Side-chain requirements of a minibinder against a Chloroflexota nucleoside deaminase

The binder covered a patch of a Chloroflexota nucleoside deaminase where helices rich in nonpolar and aromatic side chains were bordered by loops. It was an 88-residue minibinder that met this surface with two helices. All structures and outcomes were computed rather than measured, with each effect judged by comparing predicted interfaces.

Target sequence: MPQTKQSKHEHYMQRCLEVARSAVKAGNLGVGSVIVKDETIVAEAGETLPAQPDPAGHAELIAIRRACQILNTLDLSDCILYTTAEPCWMCSYAIRATGIQQVVCGAATPDVGGISTAYPLLTDATISGWGPPPHVTTGVLAAECAAVRQLPPKQ

Starting binder sequence: MKKRRITKKDLKEVEEFIDKLIENLEFFVNRAKEPQLAELAVFAFEKSFDYYFYKNGYEDEDYYKQKKKFEKRIRKIMKKWYKRMRKQ

This is the structural model for those sequences.
Amino acid sequence: MPQTKQSKHEHYMQRCLEVARSAVKAGNLGVGSVIVKDETIVAEAGETLPAQPDPAGHAELIAIRRACQILNTLDLSDCILYTTAEPCWMCSYAIRATGIQQVVCGAATPDVGGISTAYPLLTDATISGWGPPPHVTTGVLAAECAAVRQLPPKQ
Amino acid sequence: MKKRRITKKDLKEVEEFIDKLIENLEFFVNRAKEPQLAELAVFAFEKSFDYYFYKNGYEDEDYYKQKKKFEKRIRKIMKKWYKRMRKQ
């Protein structure tokens, strides 16, 4: 196992990149997400939509739903979400609604991201129906994450 | 940029995307305990709908046709939600 917090983040982000590359080979956009509990990956997902949908948030959402099913709970507050792309607004809602308290992402998602846009839903501390927003670490393997997202789906 | 029409082939993929979006929205709305959170889920998922159509460059007429159907499905979900809250 990696010895530092940063090398642990890079370790799991490398797995996200592997998942993203598999998504590309399967004809999908290059986005991958994993959910970690107690230093164990409990769920992972790549983008699964083969056409030109808006898939940037779907890898995160699929991974979250899988984690809930595998752990038999809607409470993911002891989990860390790793993803190659900044979560979109939809996925940011899902992250907040399940209580995930740590998010680690690679590349920004301009236009619809829940961190970097005018609607920073992921980090918004003013939403009283939820507890505090998750801790967010950005830029982990950002160049690699941006590169895989730019790969054309299908060969 | 050049806008395009939804073809017959595109329509199947668009409907599948919307069905998945509605399924996920309903999952989270059904678990919202306050009107603010249910409405926020609708807001966040509508943004995903809007961005999908923007990214694919569909003509405004096709977007509005699908948006109207999407909003009708949301109204059904929210009507059920408010009915449950009144009883609880």

Versus the starting design, the L37V variant was predicted to be the weaker binder. Leu37, in binder helix 2, had rested against target Gly129 and Trp130 and made a backbone hydrogen bond to Tyr93. The variant could not be placed reliably on the target. Valine is shorter and less suited to helices, and either property may have mattered.

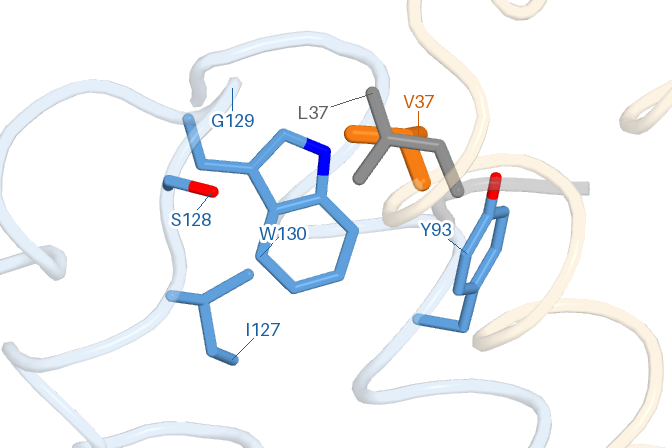
L37V beside target Tyr93, Gly129 and Trp130, with the old side chain in gray, the new one in orange and target residues in blue. Here and below, any dashes link polar atoms that lie close in one sampled model; only those that persist from model to model count as bonds in the text.

What K20F, F27W and F28L produced together in helix 1 was much weaker predicted binding. Binder Lys20 had lacked a steady partner, Phe27 had touched target Leu74, and Phe28 had sat among target Leu61, Tyr93, Ala94 and Ala97. Reshaping adjacent aromatic residues may have spoiled their fit, but without a dependable model of the complex, no single mutation could be blamed.

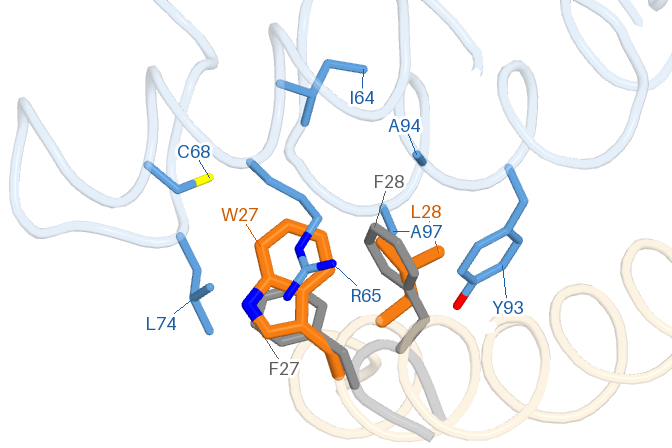
F28L and F27W near target Arg65, Leu74, Tyr93 and Ala94.

The prediction for F28E was a large loss of binding. The binder's Phe28 ring gave way to a carboxylate, and no clear binding mode emerged. The likely reason was the cost of burying a charge in the mostly nonpolar site around target Leu61, Tyr93 and Ala97.

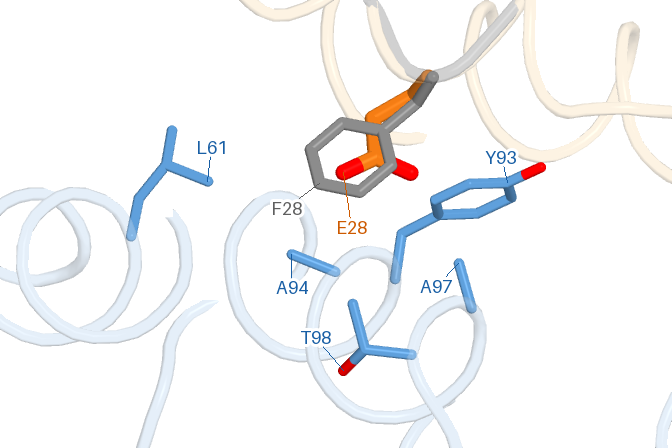
F28E, laid onto the earlier design's pose, with target Leu61, Tyr93, Ala94 and Ala97.

In the models, the variant with F28Q, A38G and Y51M seemed to bind far less strongly than the starting design. In helix 2, Ala38 had only grazed target Tyr93, while Tyr51 had leaned on target Val112. The variant's position was uncertain. A polar amide in the Phe28 site and a helix-loosening glycine were both plausible causes, though neither was isolated.

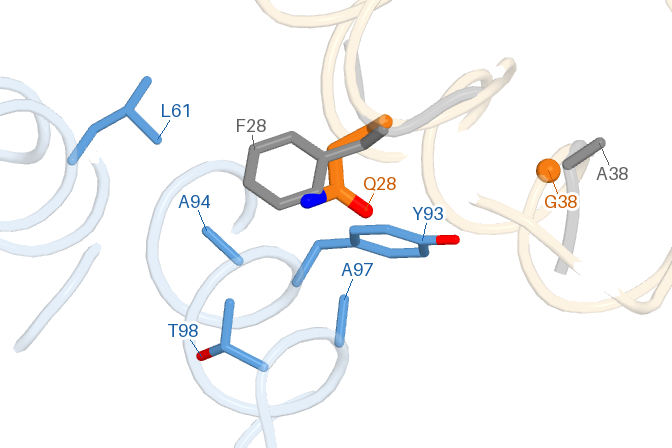
F28Q and A38G, superimposed on the earlier pose, with target Leu61, Tyr93 and Ala97.

Compared with the starting design, the variant with A32K, F43H and A44G was predicted to be much the weaker binder. Binder Ala32, in a loop, had brushed target Tyr93, and Phe43 and Ala44 in helix 2 had met target Tyr119 and Trp89, respectively. The new contacts could not be established. Histidine and glycine may have offered these target rings too little nonpolar surface.

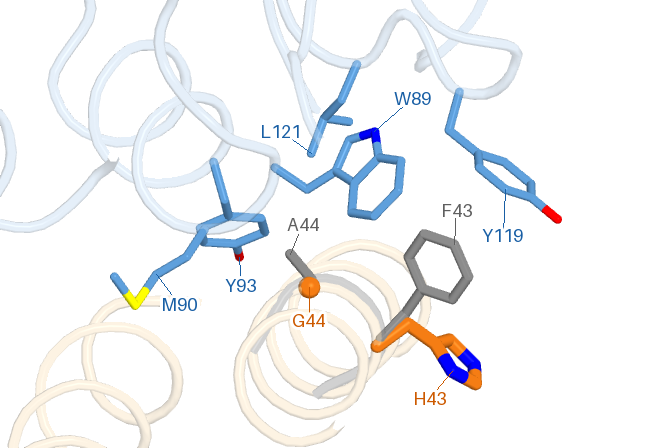
A44G and F43H, overlaid on the earlier pose, with target Trp89, Tyr93 and Tyr119.

Combining F27W, F43L and Y51F produced much weaker computed binding. The original binder residues had contacted target Leu74, Tyr119 and Val112, respectively, and the variant had no trustworthy placement. All the replacements were hydrophobic, which suggested that shape mattered as well as nonpolar character. The starting design remained the best design so far.

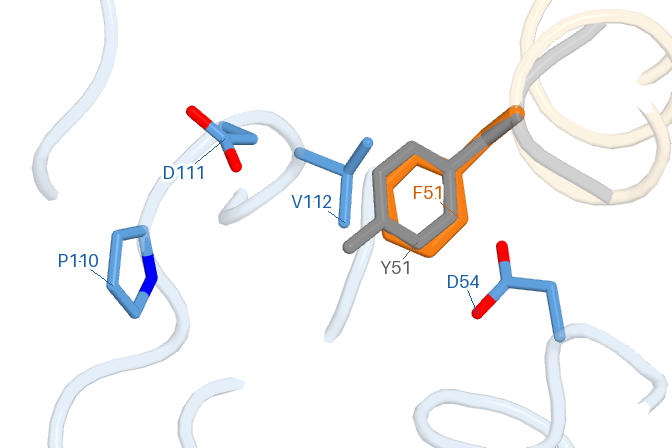
Y51F, laid onto the earlier pose, with target Asp54, Asp111 and Val112.

The prediction for K20F, A32Q and K55F was a large gain in binding, and all three were carried forward. Neither binder lysine had held a steady contact. Phe20 in helix 1 now nestled against target His58, Leu61, Ile62 and Met90, and Phe55 in helix 2 lay on target Pro53 and Pro55. Binder Gln32 only skimmed the target, much as alanine had. Elsewhere, binder Leu21, Ala44 and Lys47 gained contacts with target Met90, Tyr93 and Tyr119, respectively. The new rings probably helped by covering unused nonpolar surface, although their separate contributions were unknown.

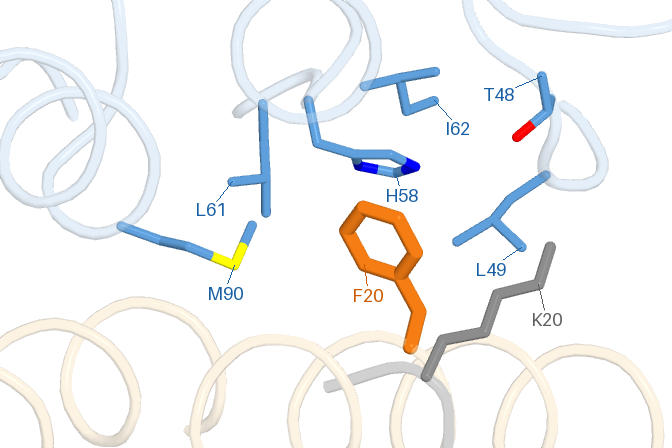
K20F among target His58, Leu61, Ile62 and Met90.

The variant with F27W, A41V and F55V appeared in the models to bind far less strongly than the best design so far. Binder Phe27 had contacted target Arg65 and Leu74, Ala41 had faced target Tyr93, and Phe55 had covered the target prolines. No reliable complex emerged. Valine may have been too bulky at position 41, too short at position 55, or unfavorable for helix 2.

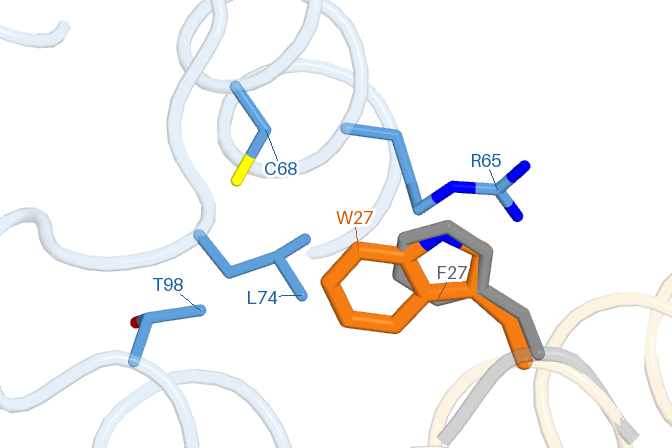
F27W, superimposed on the earlier pose, with target Arg65, Cys68 and Leu74.

Versus the best design so far, the variant with F27W alone was predicted to be an equally good binder, and it was not kept. Tryptophan preserved the contacts with target Arg65 and Leu74 and reached Cys68, while binder Phe45 picked up target Leu61. The extra contact brought no evident benefit. This result pointed to the valines, alone or combined with tryptophan, as the source of the preceding loss.

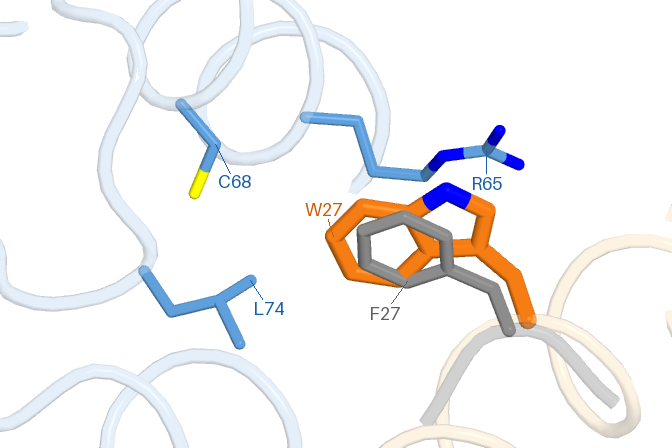
F27W beside target Arg65, Cys68 and Leu74.

What F55W produced was essentially unaltered predicted binding, so phenylalanine stayed. Tryptophan remained on target Pro55 but left Pro53, and binder Ala44 lost its contact with target Tyr93. Either aromatic face apparently suited this proline-containing loop.

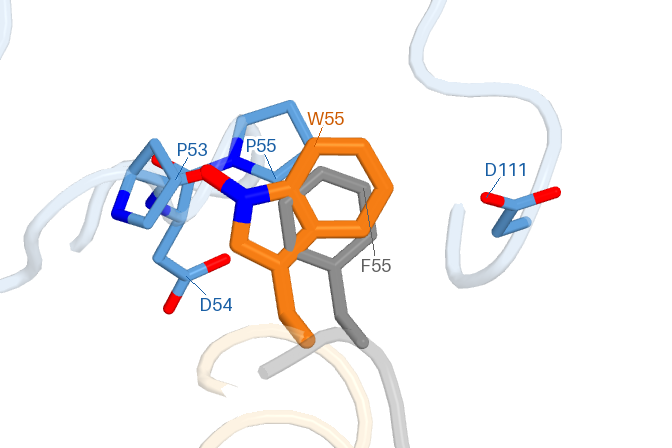
F55W with target Pro53, Asp54 and Pro55.

The computed result for S48N was a gain in binding, and the mutation was retained. Ser48, in binder helix 2, had hydrogen-bonded to the backbone of target Met90. Asparagine kept that bond and also fitted against target Cys88 and Met90, although binder Ala44 parted from target Tyr93. The longer polar side chain probably filled the space better while still satisfying the backbone.

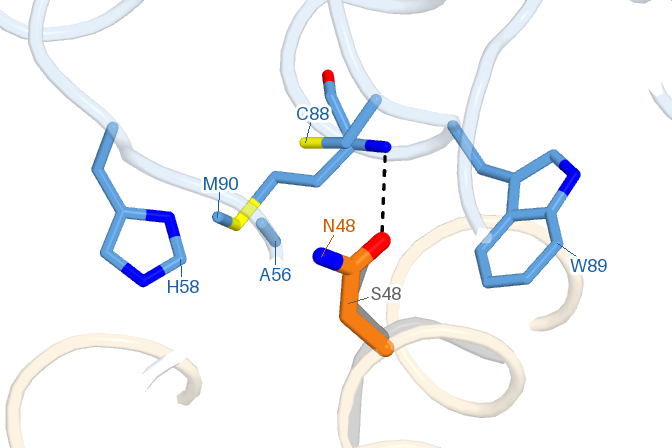
S48N next to target Cys88, Trp89 and Met90.

Modelling suggested that the variant with E23I, R31Q and Y51F bound far less strongly than the best design so far. In helix 1, Glu23 had formed a salt bridge with target Arg65, and Arg31 had lain against target Leu74. Binder Tyr51 by then touched target Pro55, Asp111 and Val112 and hydrogen-bonded to Asp111. The variant could not be positioned with confidence. Removing the charge needed for the salt bridge was one possible cause, inseparable here from the other changes.

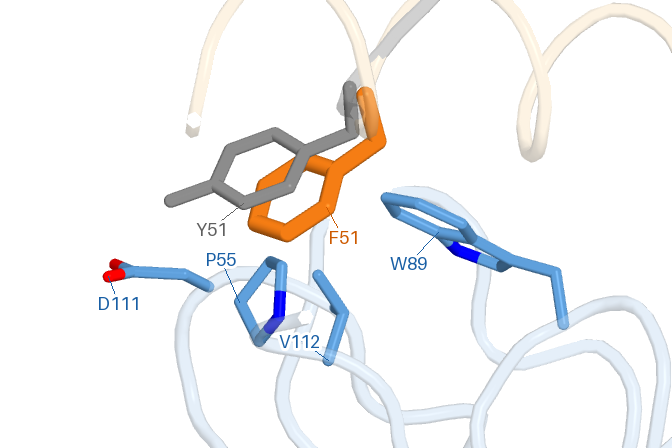
Y51F, overlaid on the earlier pose, with target Pro55, Asp111 and Val112.

Against the best design so far, the variant with E13N, Y51A and Y58F was predicted to be the stronger binder, and all three mutations were adopted. Asn13 in helix 1 kept glutamate's contact with target Gln52 and added Pro50. Binder Ala51 gave up the tyrosine's packing and hydrogen bond, and binder loop position 58 had no steady contact before or after. Meanwhile, binder Tyr52, Phe55 and Asn56 gained contacts with target Gln52, Asp111 and Pro53, respectively. Removing the bulky tyrosine may have let its neighbors settle closer, but no variant tested that alone.

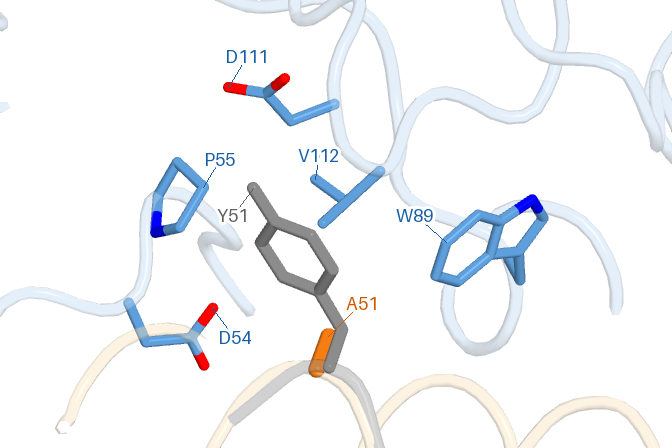
Y51A near target Asp54, Trp89, Asp111 and Val112.

F55P produced weaker predicted binding and was discarded. Binder Phe55 had spanned target Asp54, Pro55 and Asp111, whereas proline reached only Pro55. The smaller surface probably contributed, as may proline's tendency to disrupt a helix.

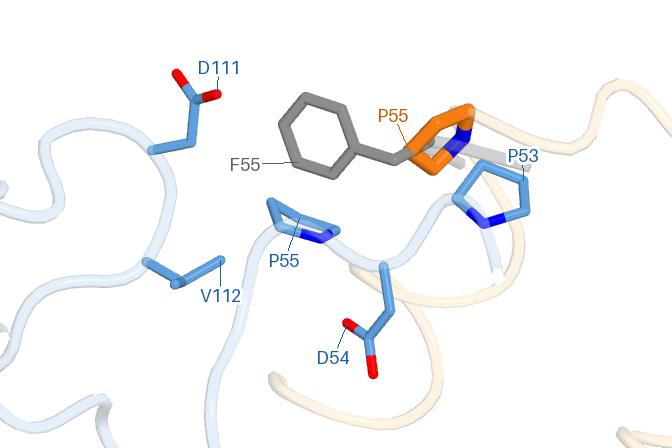
F55P with target Asp54, Pro55 and Asp111.

The prediction for F27Y, L37V and Y52Q was a large loss of binding. Binder Phe27 had rested on target Arg65 and Leu74, Leu37 on target Gly129 and Trp130, and Tyr52 in helix 2 on target Gln52 and Asp54. The new arrangement was unresolved. L37V had been unfavorable alone and probably contributed again, perhaps compounded by the missing ring at position 52.

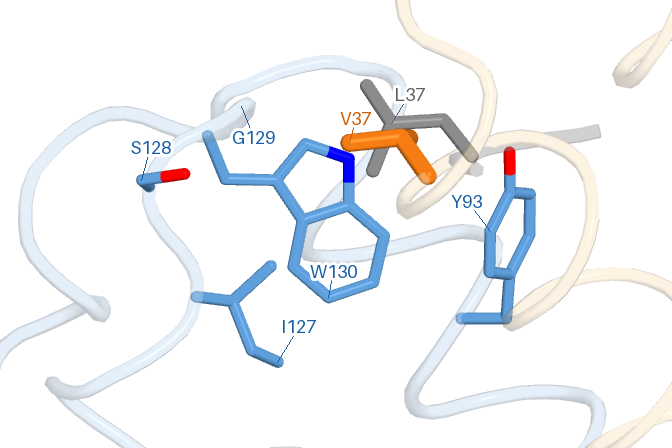
L37V beside target Tyr93, Gly129 and Trp130.

In the models, the variant with Q36R, F45Y and N56R, all in helix 2, seemed to bind far less strongly than the best design so far. Binder Arg36 hydrogen-bonded to target Ser128, whose backbone glutamine had engaged, and Tyr45 stayed on target Met90. Binder Arg56, however, traded packing on target Pro53 for glancing contacts. Binder Asn13 also lost target Pro50, and Tyr52 lost target Gln52 and Asp54. The long arginine may have unsettled the fit along this target loop, though a cost from the other mutations could not be excluded.

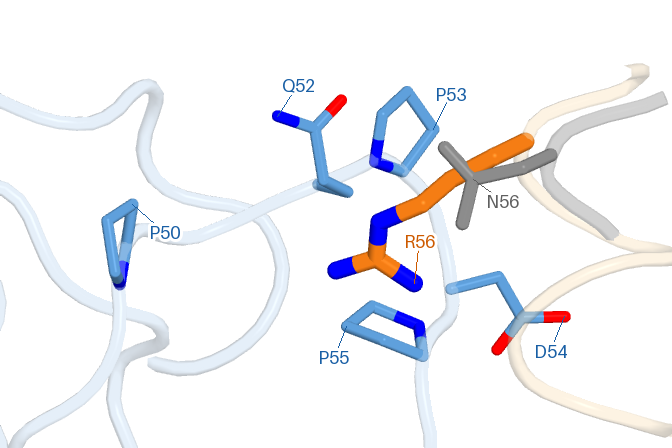
N56R with target Pro50, Gln52, Pro53 and Pro55.

Versus the best design so far, the F28L variant was predicted to bind about equally well, and Phe28 was kept. Leucine held on to target Tyr93 and Ala94 but no longer reached Leu61, Arg65 or Ala97. A smaller hydrophobic residue apparently sufficed in this background. F27W and F28L had thus each been tolerated in later designs, and the contacts did not explain their early loss alongside K20F.

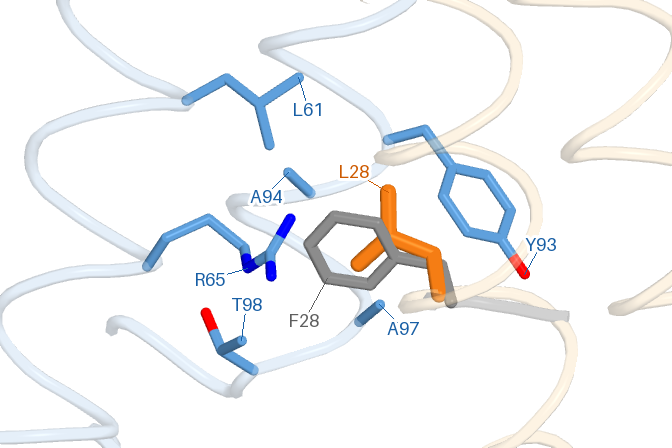
F28L among target Leu61, Arg65, Tyr93, Ala94 and Ala97.

What L21A, F28Y and Y52D produced was much weaker predicted binding, and none was retained. In helix 1, Ala21 scarcely reached target Met90, which leucine had covered, and Phe20 also lost Met90, although Phe17 gained it. Binder Tyr28 kept target Tyr93, Ala94 and Ala97 but lost Leu61 and Arg65. Binder Asp52 touched target Pro55 instead of Gln52 and Asp54. Thinner packing, a hydroxyl in a nonpolar site and repulsion from target Asp54 could each have contributed.

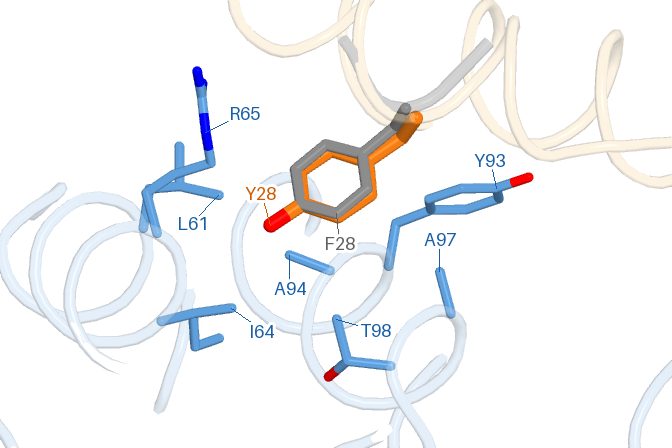
F28Y with target Leu61, Arg65, Tyr93 and Ala97.

The best design overall carried E13N, K20F, A32Q, S48N, Y51A, K55F and Y58F. It was predicted to bind far better than the starting design, and its interface was modelled with confidence.

Final binder sequence: MKKRRITKKDLKNVEEFIDFLIENLEFFVNRQKEPQLAELAVFAFEKNFDAYFYFNGFEDEDYYKQKKKFEKRIRKIMKKWYKRMRKQ

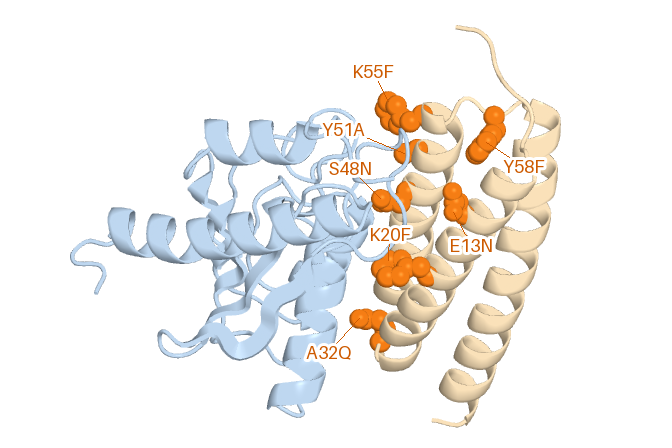
The whole final complex, with the target in pale blue, the binder in pale orange and side chains that differ from the start as orange spheres.

The predictions favored a binder that covered the target's helical patch with hydrophobic side chains: Phe20 and Leu21 around target Met90, phenylalanine or leucine at position 28 against target Tyr93 and Ala94, and phenylalanine or tryptophan at 27 beside target Leu74. Along the target's loops, they favored leucine at binder position 37, an aromatic ring at 55, and asparagine at 48, which combined packing with a hydrogen bond to the target backbone. The favored design also had alanines at 41, 44 and 51, rings at 43 and 52, asparagines at 13 and 56, and Glu23 paired with target Arg65, although these were changed only in combinations. Enlarging the ring at 27 or 55 brought no predicted benefit. The changes to avoid were a negative charge at 28, valine at 37 and proline at 55 and, less certainly, polar groups at 28, glycines in helix 2 and a long charged residue at 56.